Client: My target is the eukaryotic small ribosomal subunit protein uS10: MADIVKPKALAEDDQQIHRIRITLTSLNVKNLEKVCDVLKKRALDHNQHLKVAGPVRLPTKTLKITTRKSPCGEGTNTWDRYQMRIHKRIIDLHSASDAVKHITSIVIEPGVEVEITINN

My starting design is a 93-residue minibinder: GFDDIIAQLGAFFEAEIDADADVSSPEAQRRFRRALNLMLMAGRFLARPFRARGMSRARVREFKRAVWDFLVPRMREYGFDPDRYADFMDDDQ

Computed backbone of the complex, before any changes:
């Protein structure tokens, strides 16, 4: 019994094929690569014909912190320097949003942040 | 204290968000989420080298508290619930 109620903009968005970008960020490149491999494998296991692009390596951002040496001692003229390299990868999918939720539903590795962006 | 370290982390944080954007806009929300997650990662990451340089566990917790105190008012400004991120203060890294 379908009257004129099209599941128009509202209901169709979750079932439509979208361009979906999974952005992965971590200070630990080894764990980042593991998560990328797992996500790509899950996407292909979900649908072997799924268009999957990536992982693409984005430029590494470096955060530098310089502080006096002495959390434990008094004012010295020496400095500690700490570097944090922020590694970023993207994986692009052309799939429905519910498929992406299934693909990304598993907690993967500590210290890897996963962000999902949906573009039509 | 940790004022110098927090100032440096804060400068990085401010460069990652768009302070001029409407905080409710989707882009400002996305940039804030990214910056927030990076700060939490940085806070956790620095605990290890700080301990290796002789900082006590209590001092590392003070450092993480300072990071947290920097983040909480900004989370509230952007509509992020600090309770969802409070595991950052857990001692069980």
């Amino acid at each position: 019994m379908a009257d004129i109620v099209k599941p128009k903009a509202l209901a169709e968005d979750d079932q439509q094929i979208h361009r979906i970008r999974i952005t992965l960020t971590s200070l630990n490149v080894k764990n980042l690569e593991k998560v990328c491999d797992v996500l790509k494998k899950r996407a292909l296991d979900h649908n072997q014909h799924l268009k999957v692009a990536g992982p693409v390596r984005l430029p590494t951002k470096t955060l530098k912190i310089t502080t006096r040496k002495s959390p434990c001692g008094e004012g010295t003229n020496t400095w500690d320097r700490y570097q944090m390299r922020i590694h970023k990868r993207i994986i692009d999918l052309h799939s429905a949003s519910d498929a992406v939720k299934h693909i990304t539903s598993i907690v993967i590795e500590p210290g890897v942040e996963v962000e999902i962006t949906i573009n039509n | 204290g940790f004022d110098d370290i927090i100032a440096q982390l804060g400068a990085f944080f401010e460069a990652e968000i768009d302070a001029d954007a409407d905080v409710s806009s989707p882009e400002a929300q996305r940039r804030f989420r990214r910056a927030l997650n990076l700060m939490l990662m940085a806070g956790r990451f620095l605990a290890r080298p700080f301990r290796a340089r002789g900082m006590s566990r209590a001092r590392v917790r003070e450092f993480k508290r300072a990071v947290w105190d920097f983040l909480v008012p900004r989370m509230r400004e952007y509509g992020f619930d600090p309770d969802r991120y409070a595991d950052f203060m857990d001692d069980d890294q």

How does it sit?

Consultant: Its first two helices lie against the target's strands. In helix 1, binder I5, L9 and F12 cover target T67, I65, L63 and I86. In helix 2, binder L38, M41, A42, F45 and L46 meet a greasy patch of target L27, Y82, M84 and I86. Salt bridges join binder E16, R34 and R53 to target K61, E115 and D80, respectively. Every structure and binding outcome here is computed, and none is measured.

Client: Take F12→A/L38→R. F12 lies against target L63 and I86, and L38 against I86. Would this mutant hurt the binder's grip?

Consultant: Yes, predicted binding weakens. A12 only grazes target L63. R38 still reaches I86 but brings positive charge near target K61, which loses its salt bridge to binder E16. Lost hydrophobic cover and repulsion could both contribute. The starting design remains the current lead.

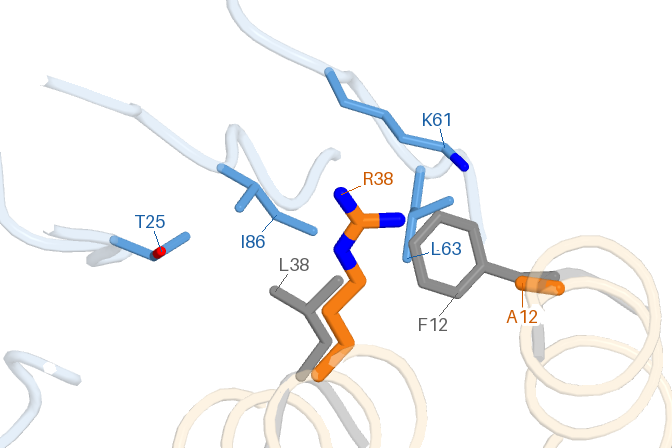
F12→A and L38→R near target K61, L63 and I86, with old side chains gray, new ones orange and target residues blue. The close-ups each come from a single predicted structure, whose polar contacts are dashed; the description keeps to bonds found in a majority of the models.

Client: I5 rests on target T67, and L46 on Y82 and M84. Tighter or looser after I5→L/L46→Y?

Consultant: Much looser, in the prediction. No reliable pose emerges, so contacts can't explain it. Tyrosine may be too bulky at 46, or leucine the wrong shape at 5.

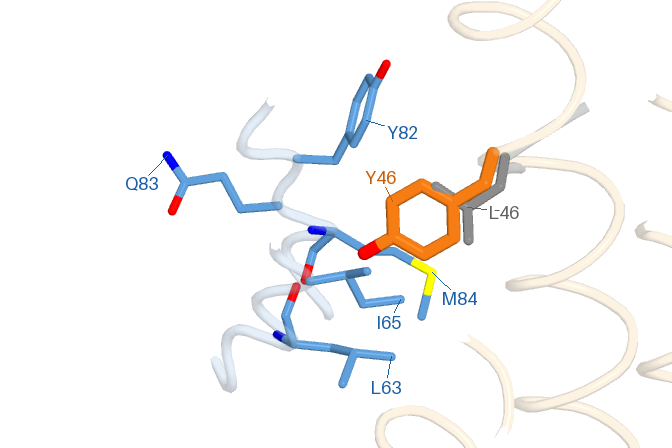
L46→Y beside target Y82 and M84.

Client: N37 touches target E113, while R53 lies against K69 and forms a salt bridge with D80. What does N37→Y/R53→W do?

Consultant: Decline, and a large predicted one. The binder has no dependable placement. Putting big aromatics against charged target residues may be the trouble, but either mutation could be responsible.

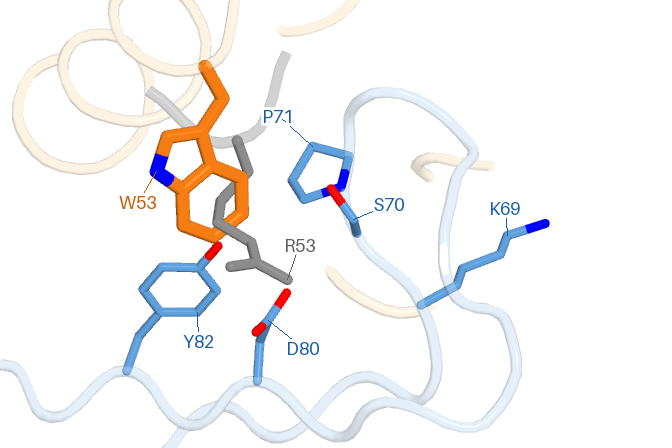
R53→W near target K69, P71, D80 and Y82.

Client: With N37 on target E113 and A42 on M84, is binding preserved in N37→H/A42→L?

Consultant: Yes, predicted binding is essentially preserved. H37 hydrogen-bonds to target E113, L42 reaches L27 and L63 as well as M84, and binder M41 picks up target S26. These additions bring no clear gain, so the starting design stays.

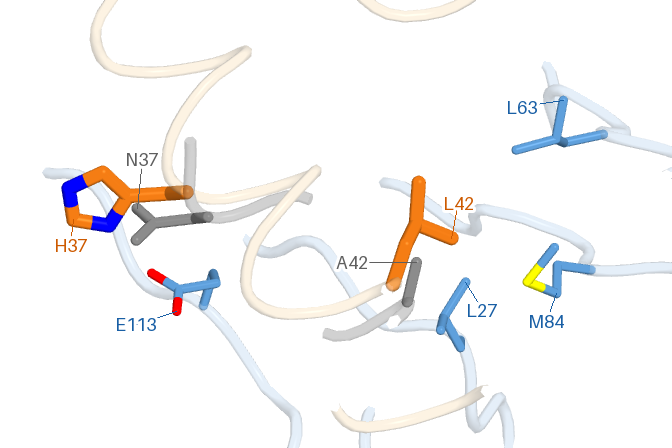
N37→H and A42→L with target L27, L63, M84 and E113.

Client: I5 contacts target T67, and L9 contacts I65. Would I5→V/L9→E hurt the grip?

Consultant: Yes, it is expected to weaken severely, with no trustworthy pose. Glutamate would place a charge against greasy target I65, while valine shortens the neighboring contact; both are plausible costs.

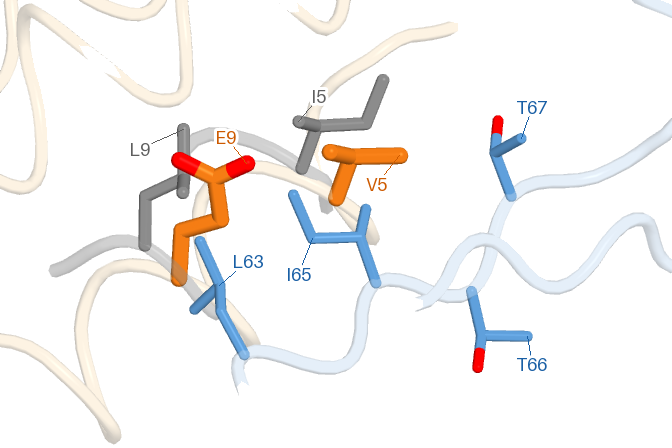
I5→V and L9→E facing target I65 and T67.

Client: A42 meets target M84, and F45 meets L27 and M84. Tighter or looser after A42→L/F45→H?

Consultant: Tighter, as modelled, and this mutant becomes the current lead. L42 spans target L27, L63 and M84, H45 keeps the phenylalanine's partners, and binder M41 gains target S26. Leucine probably fills space that alanine leaves empty. Still, it gives no net gain alongside N37→H, so the credit belongs to the pair.

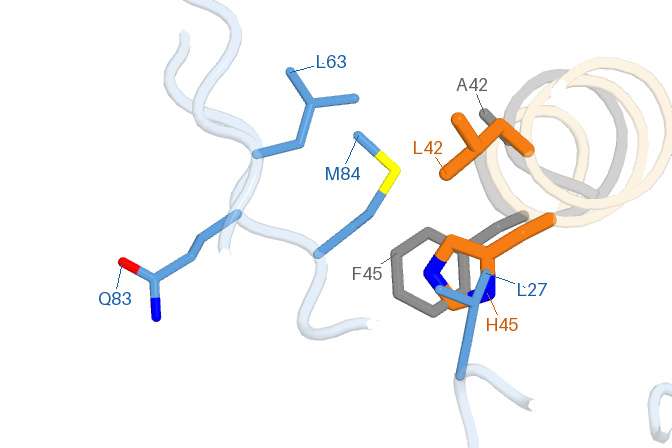
A42→L and F45→H against target L27, L63 and M84.

Client: In that lead, L9 touches target I65, and H45 touches L27 and M84. A verdict on L9→F/H45→I?

Consultant: Decline, a steep one by prediction. There is no credible pose to inspect. A ring may crowd position 9, or branched isoleucine may fit poorly where a flat ring sits at 45.

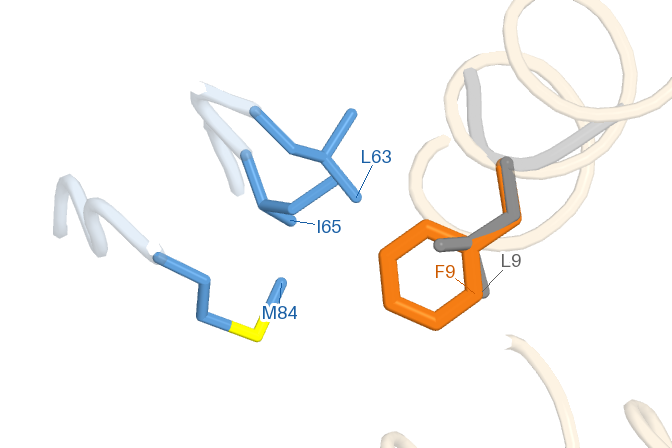
L9→F near target L63, I65 and M84.

Client: Q8 touches target I65 and hydrogen-bonds to the T66 backbone; R34 makes a salt bridge with E115. Is binding preserved in Q8→H/R34→Y?

Consultant: No, computed binding is reduced. H8 keeps glutamine's contacts, but Y34 leaves target E115 for T25, and binder E16 loses touch with target K61. The missing charge pair is a possible cause, though it isn't isolated.

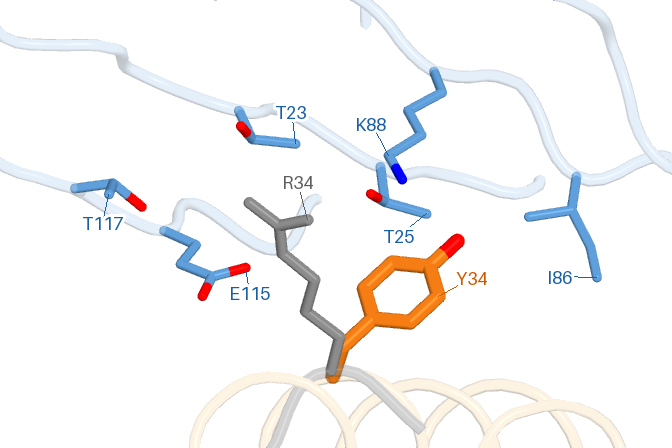
R34→Y among target T25, K88 and E115.

Client: F12 covers target L63 and I86, and R34 pairs with E115. Would F12→L/R34→H hurt the grip?

Consultant: Yes, the predicted loss is large, and the binder shifts. L12 touches target K61 and I86, and H34 meets E115 without a salt bridge. Binder Q8 and L9 leave target I65, and Q8 trades the T66 backbone for that of K64. A new bridge from binder E16 to target K88 doesn't compensate. The F12 ring may help hold helix 1 in register.

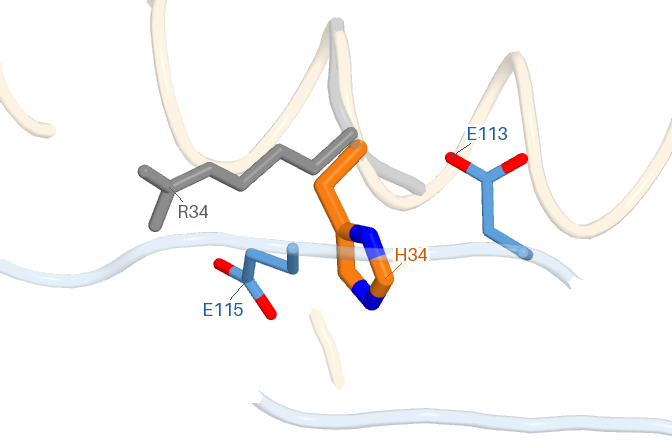
R34→H near target E113 and E115, with the old binder laid onto the mutant's pose.

Client: D4 just brushes target T66, T67 and R68, while L38 rests on I86. Tighter or looser after D4→E/L38→M?

Consultant: Looser, the predictions say. E4 skims target T67, R68 and W79, and M38 still touches I86. Such similar contacts don't explain the drop.

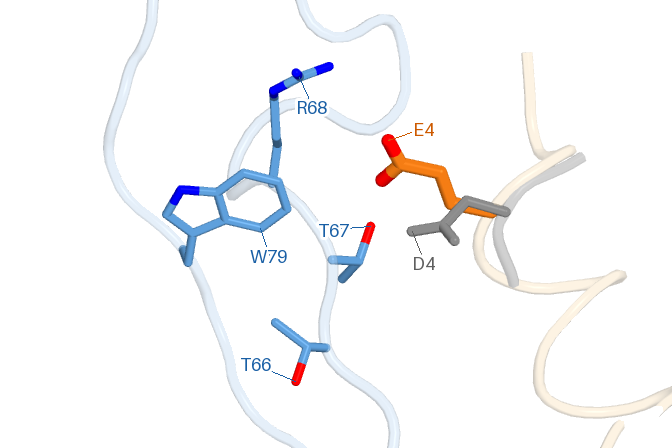
D4→E beside target T66, T67, R68 and W79.

Client: R34 bridges to target E115, and D87, in helix 4, has no lasting target contact. A verdict on R34→K/D87→N?

Consultant: Decline, as predicted. K34 keeps the charge but loses target E115 and sits near positive K88. N87 stays unengaged, and binder E16 loses its contact with target K61. Positive charge alone seems insufficient to reproduce arginine's interaction.

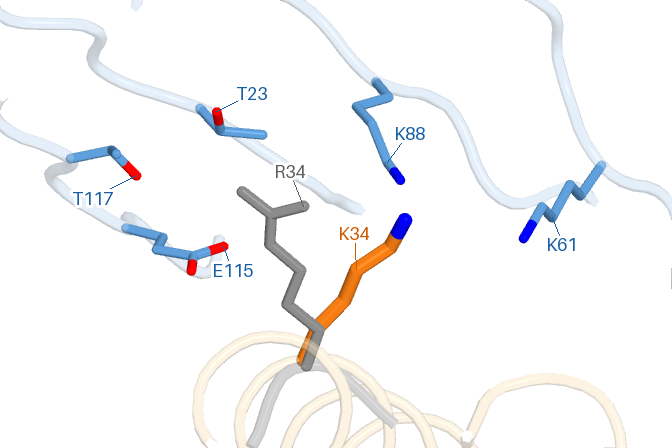
R34→K near target K88 and E115.

Client: R34 pairs with target E115, and P49 lies on Y82. Is binding preserved in R34→I/P49→Y?

Consultant: Yes, it is modelled as about the same, so the current lead stands. I34 touches target E115 without a salt bridge. Y49 contacts target Y82, which gains a hydrogen bond from binder H45 and loses binder F50. The bridge therefore looks dispensable here, perhaps because the changes around Y82 offset its loss.

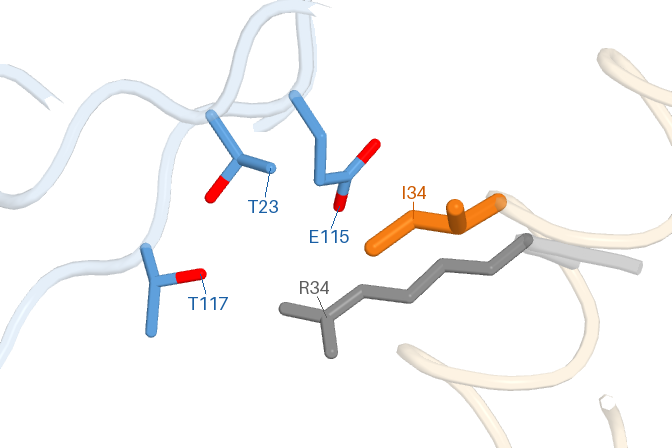
R34→I with target T23, E115 and T117.

Client: Would F12→Y/R34→I hurt the grip? F12 normally meets target L63 and I86, and R34 meets E115.

Consultant: Yes, predicted binding weakens. Y12 retains target L63 but not I86, and I34 again touches E115. Binder M55 gains target P71, while binder E16 loses target K61. Since R34→I is tolerated with P49→Y, the tyrosine at 12 is a suspect, though not a proven one.

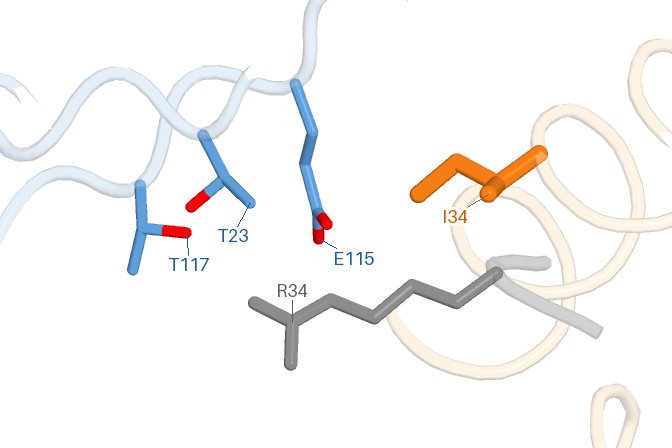
R34→I alongside target T23, E115 and T117.

Client: L9 sits on target I65, and L38 on I86. Tighter or looser after L9→Y/L38→R?

Consultant: Far looser by prediction, with no convincing pose. Both mutations put larger, more polar groups against hydrophobic target residues, which probably suits neither spot.

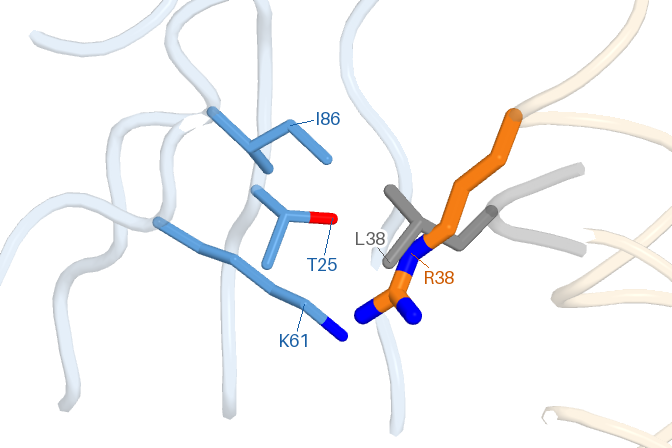
L38→R near target T25, K61 and I86.

Client: F12 contacts target L63 and I86, and F50 contacts Y82. A verdict on F12→Y/F50→W?

Consultant: Decline, in the computed result. Y12 keeps target L63 and hydrogen-bonds to the K64 backbone, but again lacks I86. W50 touches and hydrogen-bonds to target Y82. Binder P49 loses target Y82, and binder E16 loses target K61. The added hydrogen bonds apparently don't repay the lost packing.

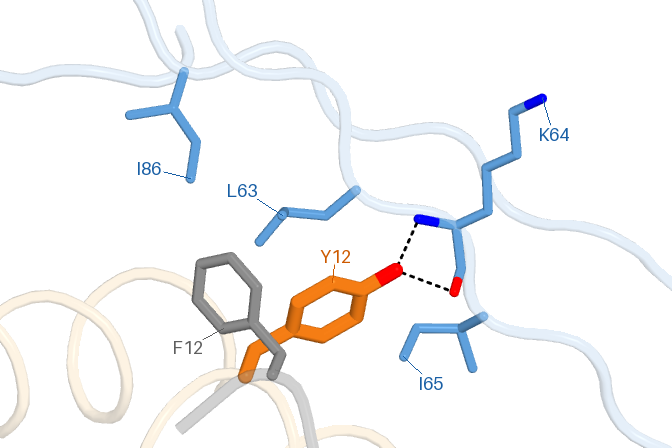
F12→Y with target L63, K64, I65 and I86.

Client: R30 hardly reaches target E115, while L42 spans L27, L63 and M84. Is binding preserved in R30→H/L42→M?

Consultant: Yes, it is expected to hold roughly level, and the current lead is unchanged. H30 has no stable contact. M42 keeps target L63 and M84 but drops L27, and binder E16 loses target K61. Position 42 seems to accept either sizeable aliphatic side chain.

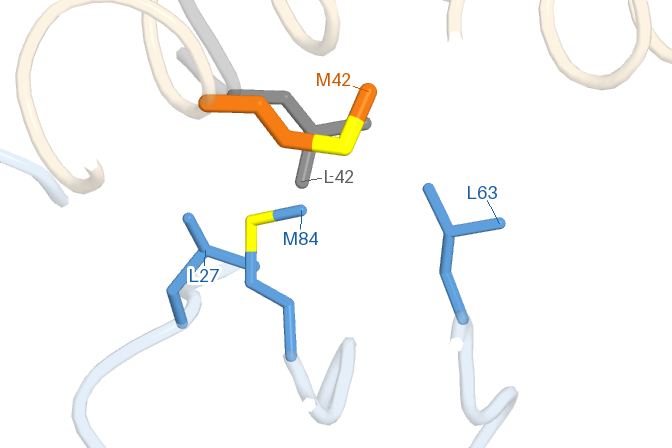
L42→M against target L27, L63 and M84.

Client: L46 lies on target Y82 and M84. R53 touches Y82 and bridges to D80, near positive K69. Would L46→Y/R53→L hurt the grip?

Consultant: Yes, badly, according to the prediction, and the pose is uncertain. Both mutants carrying L46→Y fare this way, suggesting crowding, but so do both that replace R53. The causes can't be separated.

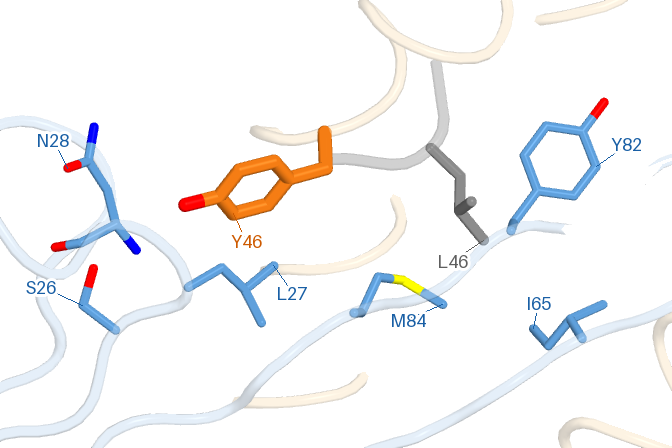
L46→Y near target Y82 and M84, with the mutant laid onto the earlier design's pose.

Client: In the current lead, I5 touches target I65 and T67, and N37 hydrogen-bonds to E113. Tighter or looser after I5→Q/N37→H?

Consultant: Much looser, as modelled, and the pose moves. Q5 keeps both partners and adds a hydrogen bond to the target T66 backbone; H37 keeps its bond to E113. Binder M41 swaps target E113 for G111, and binder E16 loses target K61. N37→H is tolerated with A42→L in the starting design, so suspicion falls on position 5, where isoleucine's shape may matter.

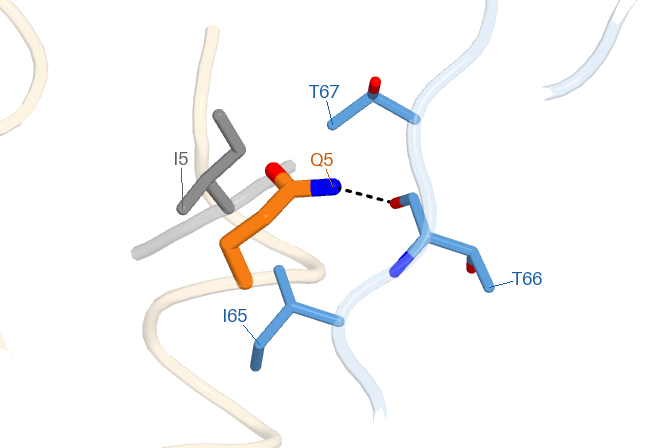
I5→Q beside target I65, T66 and T67.

Client: F13 makes no sustained target contact, and P49 rests on target Y82. A verdict on F13→V/P49→T?

Consultant: Improvement, by prediction, making this mutant the current lead. V13 stays off the target, and T49 keeps target Y82. Binder F12 gains target K61 and binder M41 gains target T25, while binder E16 loses its packing against K61 and binder R53 its bridge to target D80. Removing proline may relax helix 2, or valine may let the helices settle differently; the contacts don't single out either.

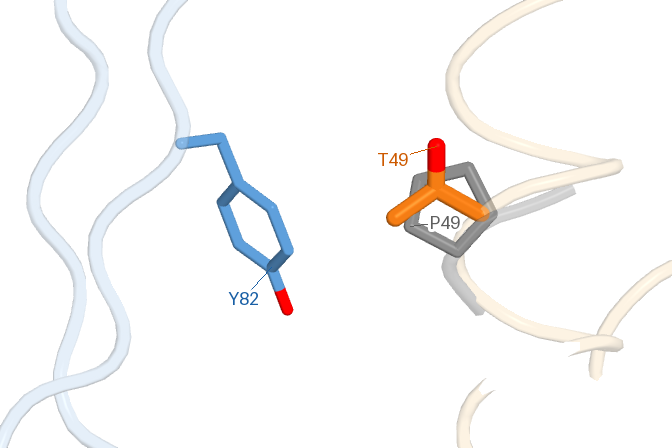
P49→T next to target Y82.

Client: Which design comes out best overall?

Consultant: That one, which carries F13→V/A42→L/F45→H/P49→T. It has a confidently modelled interface and far better predicted binding than the start.

Its sequence is: GFDDIIAQLGAFVEAEIDADADVSSPEAQRRFRRALNLMLMLGRHLARTFRARGMSRARVREFKRAVWDFLVPRMREYGFDPDRYADFMDDDQ

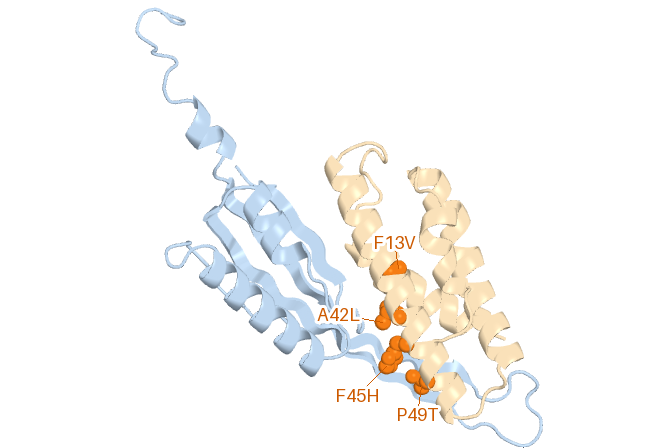
The whole final complex, with the target pale blue, the binder pale orange and side chains that differ from the start as orange spheres.

Client: So what does this target want from a binder?

Consultant: The predictions favor close hydrophobic packing across its strands, though the paired mutations make each single preference an inference. In helix 1, they favor isoleucine at 5 and leucine at 9 over target I65, and phenylalanine at 12 over L63 and I86. In helix 2, they favor leucine at 38 on target I86, methionine at 41 along T25 to L27, and leucine at 46 on Y82 and M84. Between these, leucine or methionine at 42 covers target L63 and M84, with histidine beside it at 45. Binder T49, F50 and R53 gather around target Y82, with valine at 13 away from the interface.

Polar contacts line the edges: binder D4 with target T67, Q8 with the T66 backbone, E16 in a salt bridge with K61, N37 with E113, and R34 with E115. Arginine is the safest choice at 34, although isoleucine is tolerated in one pairing.

The predictions disfavor charge on the greasy patch at 9 or 38, aromatic bulk at 9 or 46, and the tried replacements for I5, F12 and R53. They also give little reason to trade good packing for an extra hydrogen bond.